A patch of exposed aromatic rings, bordered by charged groups and open backbone, poses a chemical problem: a binder must cover the greasy surface without burying polar atoms that have no partner. Here the patch belongs to a Bacillaceae protein, the sublancin immunity protein SunI-like PH domain-containing protein, and the binder is a nanobody.

Target sequence: MFEVRVKHTGRTIKIRWQFFKVDIPAEDILDIYQDETYGGGPADAVRIGFPSATTDRIVMKTTKETYILFTTSPATILATLRK

Starting nanobody: QVQLVESGGGLVQAGGSLRLSCTASGYTISTAVLAWYRQAPGKERELVAAISHEGDTDYADSVKGRFTISRDNTKNTVSLQMDSLKPEDTAVYYCNAFWDNKVRNRLDEFWGQGTQVTVSS

Backbone model:
């Protein structure tokens, strides 16, 4: 019900969660990876989604912000982000 | 200046009930996504219940049928009714809120300080 949605339009990555939406230029992306370690990302990262026992963390580092996406479908999200 | 304050925690016998409340100041909850988390000693913090700005709810499997999240936008409050309490429900319970900061194009996240719930067997 509370899943993060991602689209990649070639030039723009669109992130949607509930009422929240953010568009990130694809050229601003520095790194994308699944966080499999205990500890998480930077303290000031923009967290999107609810962490739970069934969610995984995808870290998106950009020139302006670091985003952390919480998802139950990490492979799908990664494939979308890495187009 | 956004502040979330939990109340209603305490000591209760197994099988009993508690109602937690979380009151927001500095922002209105009518546009927020709200949740309750809990953390027992030595364990990771876990999502217990969530409620969307439109009133849709979701629950952890361990509390389904026993806990009910609700929101009262006129009182700027989110609540968690906890029935049929078990010793494994013992934890610090935290209120959590996400607001859309359209001015900064960010999702702002806020946490309360927590309230202790202790369920004795």
């Amino acid at each position: 019900m509370f899943e993060v949605r991602v689209k990649h339009t070639g030039r723009t990555i669109k992130i949607r969660w509930q009422f929240f939406k953010v568009d990130i230029p694809a050229e601003d992306i520095l790194d994308i990876y699944q966080d499999e370690t205990y500890g998480g990302g930077p303290a000031d990262a923009v967290r999107i989604g609810f962490p739970s026992a069934t969610t995984d963390r995808i870290v998106m580092k950009t020139t302006k912000e670091t985003y952390i996406l919480f998802t139950t479908s990490p492979a799908t999200i990664l494939a979308t982000l890495r187009k | 200046q956004v502040q979330l304050v939990e109340s209603g925690g305490g000591l209760v016998q197994a099988g009993g009930s508690l109602r937690l409340s979380c009151t927001a100041s500095g922002y209105t909850i009518s546009t927020a996504v709200l949740a309750w988390y809990r953390q027992a000693p030595g364990k990771e913090r876990e999502l217990v219940a969530a409620i969307s700005h439109e009133g849709d709810t979701d629950y952890a499997d361990s509390v389904k049928g026993r806990f009910t999240i609700s929101r009262d936008n006129t009182k700027n409050t989110v609540s968690l009714q906890m029935d049929s309490l078990k010793p494994e429900d013992t934890a610090v319970y935290y209120c959590n809120a996400f607001w859309d900061n359209k001015v900064r194009n960010r999702l702002d996240e806020f946490w309360g300080q927590g309230t202790q719930v202790t369920v004795s067997s």

All structures and effects on binding described here are computed predictions, not laboratory measurements. Swaps are always in the binder, and numbering runs sequentially along each chain rather than following an antibody scheme.

Problem: In the binder's CDR2 loop, Ser52 and Asp58 both rest against target Phe2. What follows from changing serine 52 to proline and aspartate 58 to threonine?

Solution: The variant ranks lower than the starting design and cannot be placed reliably on the target. Proline may distort the loop, though either swap could be responsible.

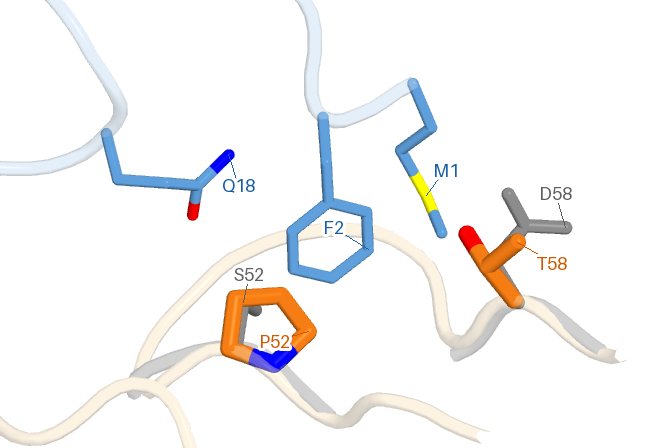
Serine 52 to proline and aspartate 58 to threonine are overlaid on the earlier pose, with old side chains gray, new ones orange, and target Met1, Phe2 and Gln18 blue. The close-ups each come from a single predicted structure, whose polar contacts are dashed; a bond that most other predictions lack is treated as absent in the text.

Problem: Thr31 in CDR1 only grazes target Phe19. How does threonine 31 to serine fare?

Solution: The ranking is essentially unchanged, so the starting design stays. Serine grazes the same ring, suggesting that the lost methyl group contributes little.

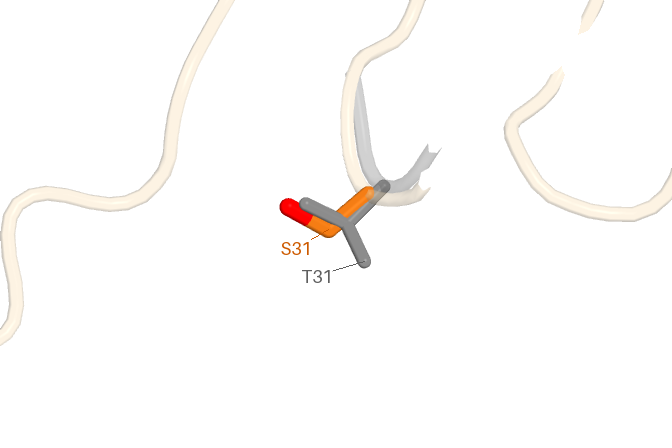
Threonine 31 to serine is shown, with no target residue near enough to draw.

Problem: Val33 in CDR1 nestles among target Phe2, Trp17, Gln18, Phe19 and Phe50, while Ile51 in CDR2 brushes Phe2. What comes of valine 33 to alanine with isoleucine 51 to asparagine?

Solution: The pair outperforms the start in silico and becomes the best design so far. Ala33 touches only target Gln18, and Asn51 has no lasting contact. Binder His53 gains hydrogen bonds to Gln18, and binder Leu47 meets target Met1. A smaller residue at 33 may let the surfaces settle differently, but neither swap is tested alone.

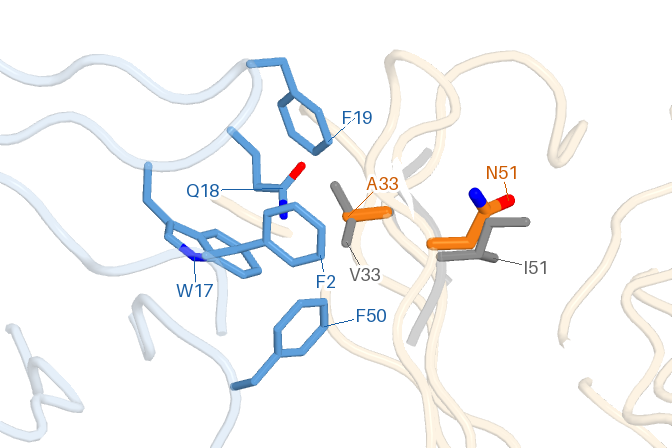
Valine 33 to alanine and isoleucine 51 to asparagine appear with target Phe2, Trp17, Gln18, Phe19 and Phe50.

Problem: In CDR3, Leu107 lies against target Trp17, Phe19, Phe20 and Ile48, and Glu109 forms a salt bridge with target Arg47. What do leucine 107 to tryptophan and glutamate 109 to valine do?

Solution: This variant ranks far lower than the best design so far, with no dependable placement. Tryptophan may crowd the aromatic cluster, and valine cannot form the salt bridge.

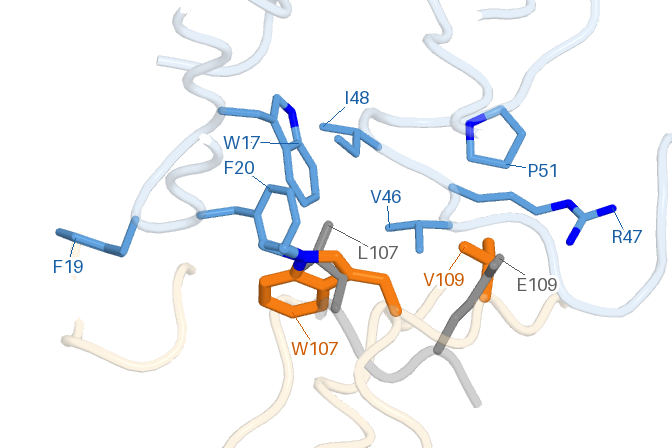
Leucine 107 to tryptophan and glutamate 109 to valine appear with target Trp17, Phe19, Phe20, Arg47 and Ile48.

Problem: Binder His53 hydrogen-bonds to target Gln18 and touches Phe19, while binder Leu107 sits in the aromatic cluster. How do histidine 53 to threonine and leucine 107 to valine compare?

Solution: They underperform heavily in silico, leaving the binding geometry uncertain. The shorter side chains may fail to reach their partners.

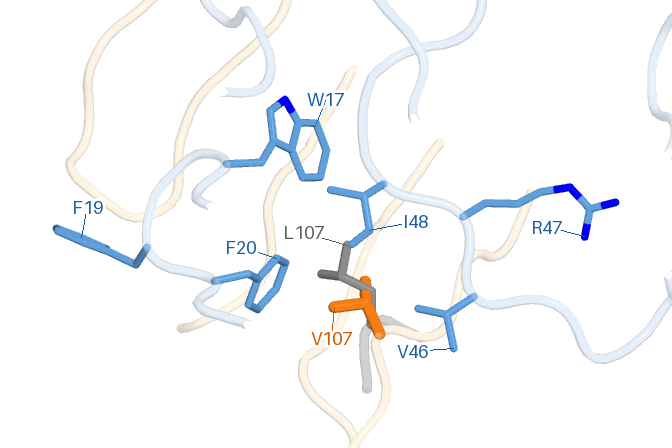
Leucine 107 to valine is shown among target Trp17, Phe19, Phe20 and Ile48.

Problem: Binder Leu34 scarcely meets target Phe50, and binder Asp58 lies against target Met1 and Phe2. What happens with leucine 34 to glutamine and aspartate 58 to asparagine?

Solution: The design ranks much lower, and no trustworthy complex emerges. Position 34 usually points into a nanobody's core, so glutamine might disturb the fold, although losing the charge at 58 could also matter.

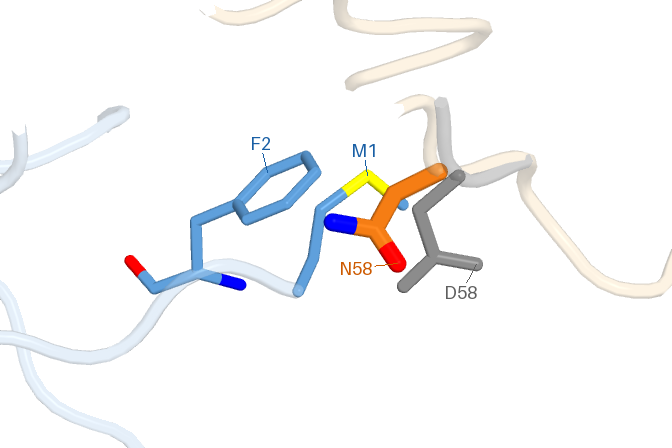
Aspartate 58 to asparagine is overlaid on the earlier pose beside target Met1 and Phe2.

Problem: Thr31 in CDR1 and Trp99 in CDR3 each skim target Phe19. What is the effect of threonine 31 to serine with tryptophan 99 to phenylalanine?

Solution: The combination ranks higher, and both swaps are kept. The new residues still only skim Phe19, so contacts do not explain the gain. Ser31 alone makes little difference in the starting design, which tentatively points to position 99.

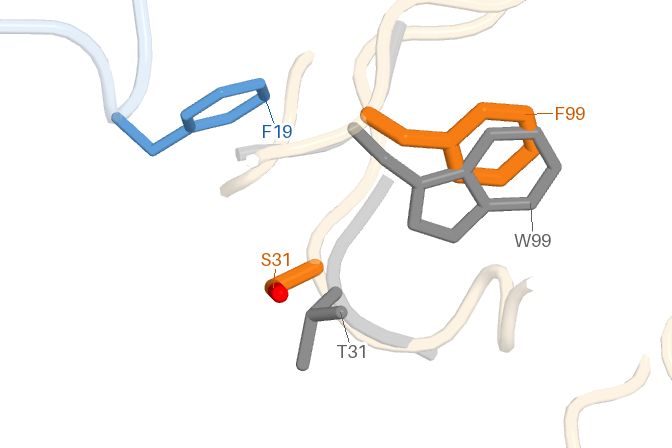
Threonine 31 to serine and tryptophan 99 to phenylalanine appear with target Phe19.

Problem: Binder Asp56 touches target Phe2. Arg106 in CDR3 hydrogen-bonds to the target backbone at Asp44 and Ala45, leans on Val46 and pairs with Glu65. What about aspartate 56 to alanine with arginine 106 to proline?

Solution: In silico the variant underperforms by a wide margin, and its position is unresolved. Proline offers neither arginine's charge nor its hydrogen bonds, a plausible cause, though the swap at 56 may contribute.

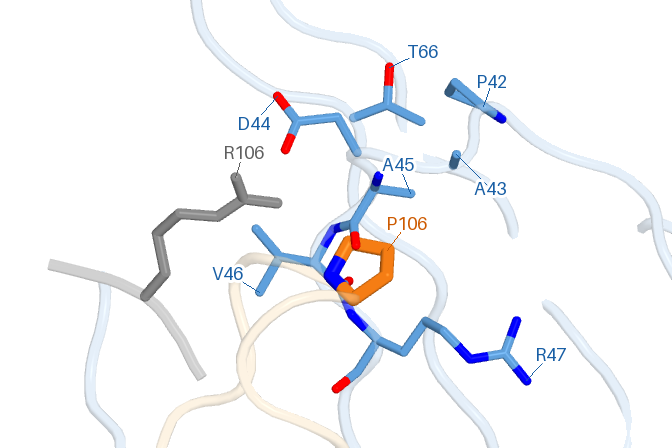
Arginine 106 to proline is overlaid on the earlier pose near target Asp44, Ala45 and Val46.

Problem: Binder Arg104 has no consistent partner, whereas binder Leu107 contacts target Trp17, Phe19, Phe20 and Ile48. Where do arginine 104 to tyrosine and leucine 107 to isoleucine leave the design?

Solution: It ranks far lower, without a credible binding arrangement. Isoleucine matches leucine in size but branches nearer the backbone, so shape may matter here. An effect of Tyr104 cannot be excluded.

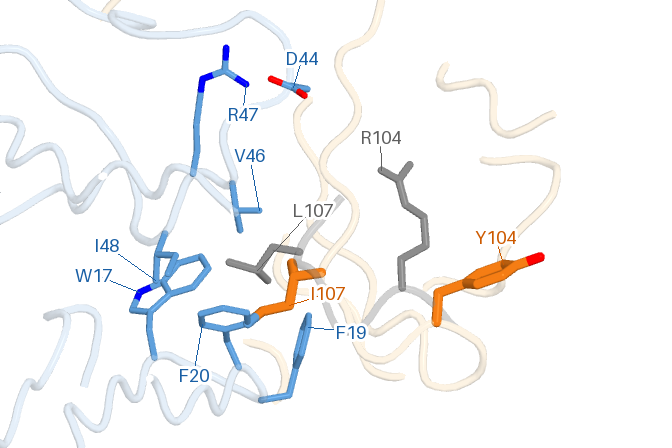
Arginine 104 to tyrosine and leucine 107 to isoleucine appear with target Trp17, Phe19, Phe20, Asp44 and Ile48.

Problem: Binder Ser31 brushes target Phe19, and binder Arg106 engages target Asp44, Ala45, Val46 and Glu65. How do serine 31 to lysine and arginine 106 to glutamate fare?

Solution: Together they underperform in silico. Lys31 still brushes Phe19 and binder Leu47 gains contact with target Phe50, but Glu106 loses arginine's interactions and puts a negative charge near Glu65. Repulsion in place of a salt bridge is a likely contributor.

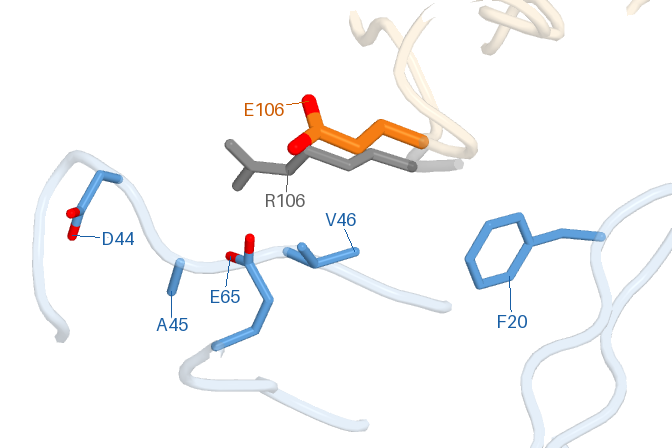
Arginine 106 to glutamate is shown with target Asp44, Ala45, Val46 and Glu65.

Problem: In the best design so far, Ala33 sits against target Trp17, Gln18 and Phe50. What does alanine 33 to glutamate do?

Solution: This single swap ranks far lower and yields no reliable complex. A longer, charged side chain is probably hard to accommodate between aromatic rings, away from water.

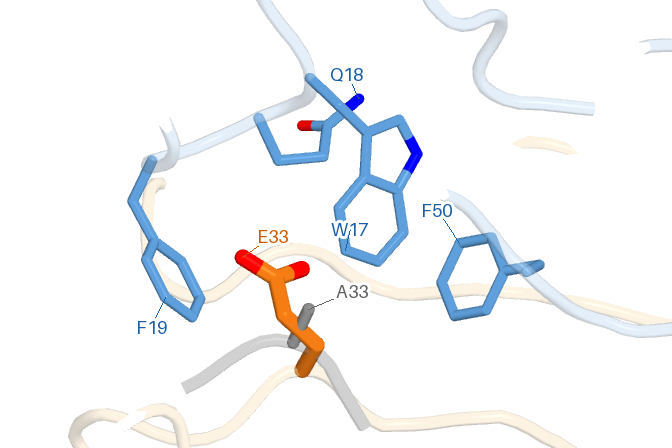
Alanine 33 to glutamate appears with target Trp17, Gln18, Phe19 and Phe50.

Problem: Phe98 in CDR3 presses against target Trp17 and Phe50. What results from phenylalanine 98 to leucine?

Solution: Leucine outperforms phenylalanine in silico and is carried forward. It keeps both partners, while binder Leu47 gains contact with target Phe50 and a backbone hydrogen bond to target Ser52. Binder Ala33 trades target Gln18 for Phe19, and binder Leu107 loses target Ile48. The smaller hydrophobic side chain may allow a slightly different seating.

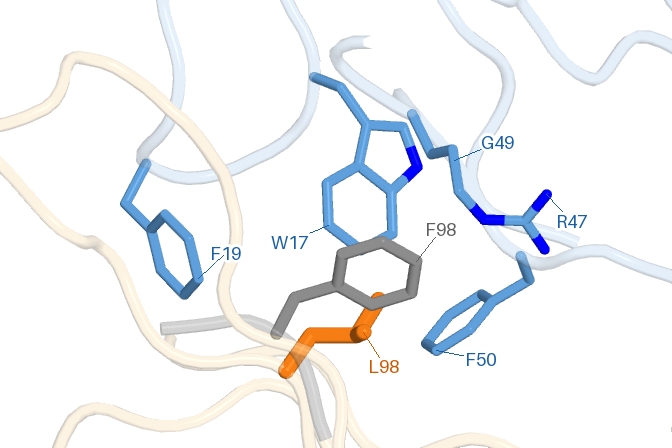
Phenylalanine 98 to leucine is shown with target Trp17, Phe19 and Phe50.

Problem: Binder Ala35 also contacts target Phe50. How does the design respond to alanine 35 to leucine?

Solution: It underperforms sharply in silico, with no convincing fit. There is probably too little room beside Phe50 for the extra carbons, however hydrophobic they are.

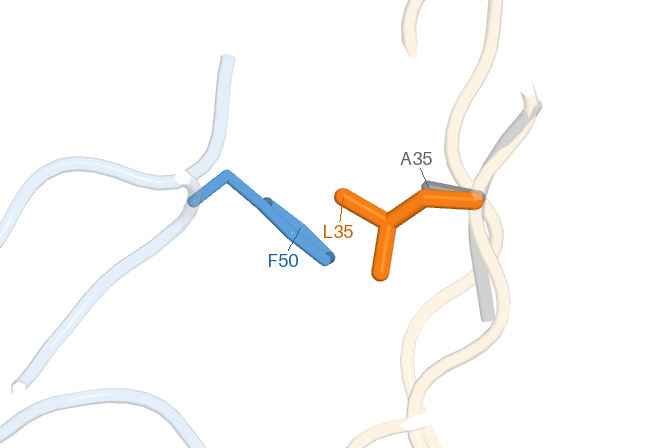
Alanine 35 to leucine is overlaid on the earlier pose beside target Phe50.

Problem: Binder Asp100 rests on target Phe19, and binder Glu109 pairs with target Arg47. What follows from aspartate 100 to valine and glutamate 109 to aspartate?

Solution: The result ranks lower. Val100 reaches target Phe20 as well as Phe19, but Asp109 has no stable partner, and binder Ala33 loses target Phe50. Aspartate seems too short for the salt bridge, a loss that may outweigh the added packing.

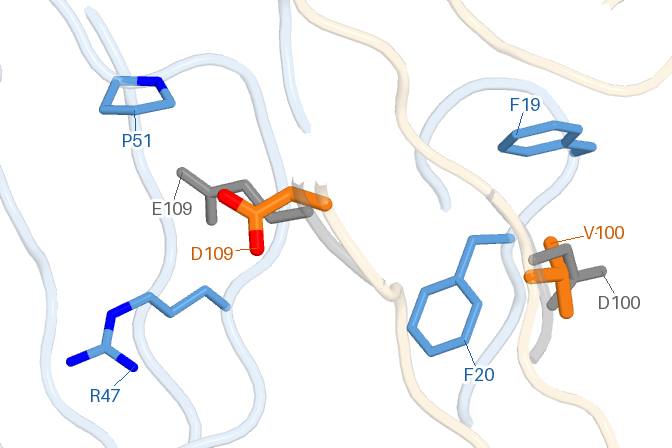
Aspartate 100 to valine and glutamate 109 to aspartate appear with target Phe19, Phe20, Arg47 and Pro51.

Problem: Binder His53 touches target Gln18 and Phe19, with a backbone hydrogen bond to Gln18. Binder Asp58 touches target Met1 and Phe2 and hydrogen-bonds to the Met1 backbone. What comes of histidine 53 to isoleucine with aspartate 58 to tryptophan?

Solution: The pair ranks far lower, and its placement is doubtful. These greasy replacements may disrupt the polar contacts or the shape of CDR2, though their separate effects are unknown.

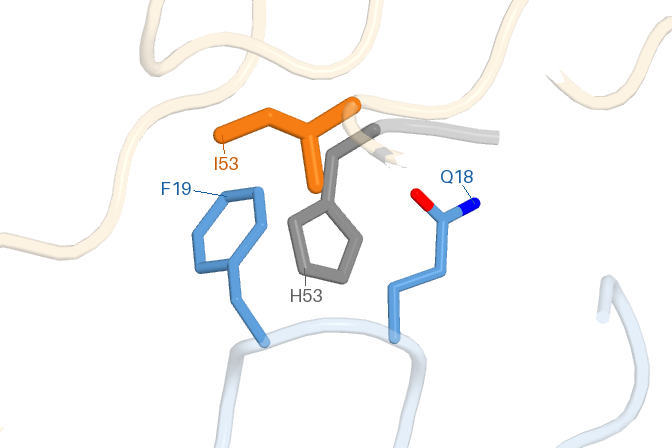
Histidine 53 to isoleucine is shown with target Gln18 and Phe19.

Problem: Binder Phe99 skims target Phe19, and binder Asp100 rests against it. What happens with phenylalanine 99 to tyrosine and aspartate 100 to asparagine?

Solution: The variant outperforms the best design so far in silico, and both swaps stay. Tyr99 remains peripheral and binder Ala33 loses contact with Phe19, while Asn100 keeps its packing and adds a hydrogen bond to the Phe19 backbone. An amide can donate a hydrogen bond where a carboxylate cannot, which may explain the gain, though Tyr99 could share in it.

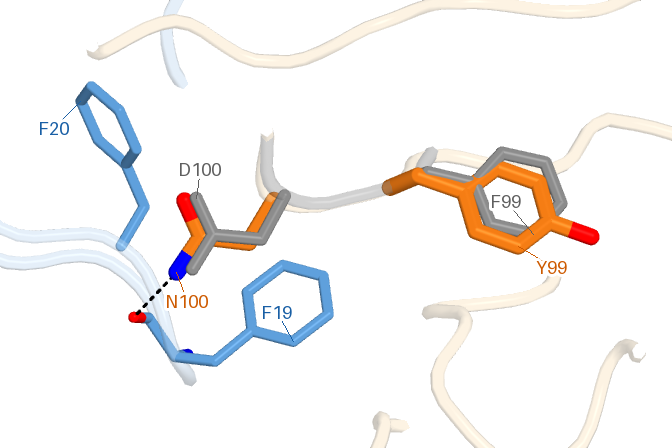
Phenylalanine 99 to tyrosine and aspartate 100 to asparagine appear with target Phe19 and Phe20.

The best design overall carries Ser31, Ala33, Asn51, Leu98, Tyr99 and Asn100. It ranks far higher than the start, and its interface is predicted with confidence.

Final nanobody: QVQLVESGGGLVQAGGSLRLSCTASGYTISSAALAWYRQAPGKERELVAANSHEGDTDYADSVKGRFTISRDNTKNTVSLQMDSLKPEDTAVYYCNALYNNKVRNRLDEFWGQGTQVTVSS

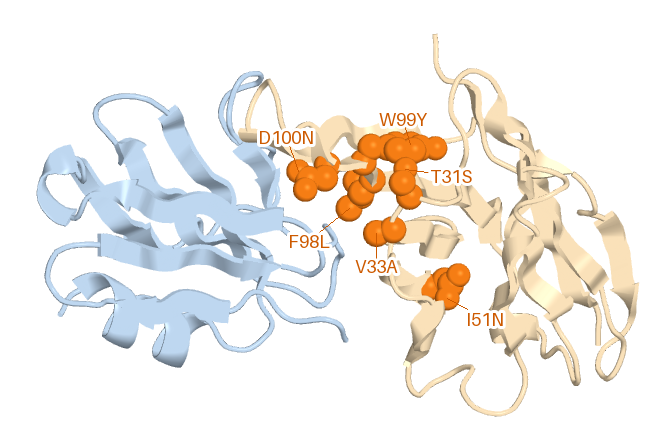
The whole final complex shows the target in pale blue and the binder in pale orange, with side chains that differ from the start as orange spheres.

Against this target, the predictions favor a compact hydrophobic center. Small residues at binder positions 33 and 35 leave room for target Phe50, binder Leu98 covers target Trp17 and Phe50, and binder Leu107 meets target Trp17, Phe19 and Phe20. Framework residues Tyr37, Glu44, Arg45 and Leu47 extend the interface along the target loop from Phe50 to Ala53.

Around that center, they favor polar side chains of matching reach and charge. Binder His53 hydrogen-bonds to target Gln18, Asn100 to the target's Phe19 backbone, and Arg106 and Glu109 pair with target Glu65 and Arg47, respectively. Binder Ser52, Asp56 and Asp58 remain against target Phe2.

The clearest things to avoid are glutamate at 33 and leucine's bulk at 35. Every variant that replaces binder His53, Asp58, Arg106, Leu107 or Glu109 also ranks lower, although each carries a second swap, so the predicted case for keeping any one of them is less direct.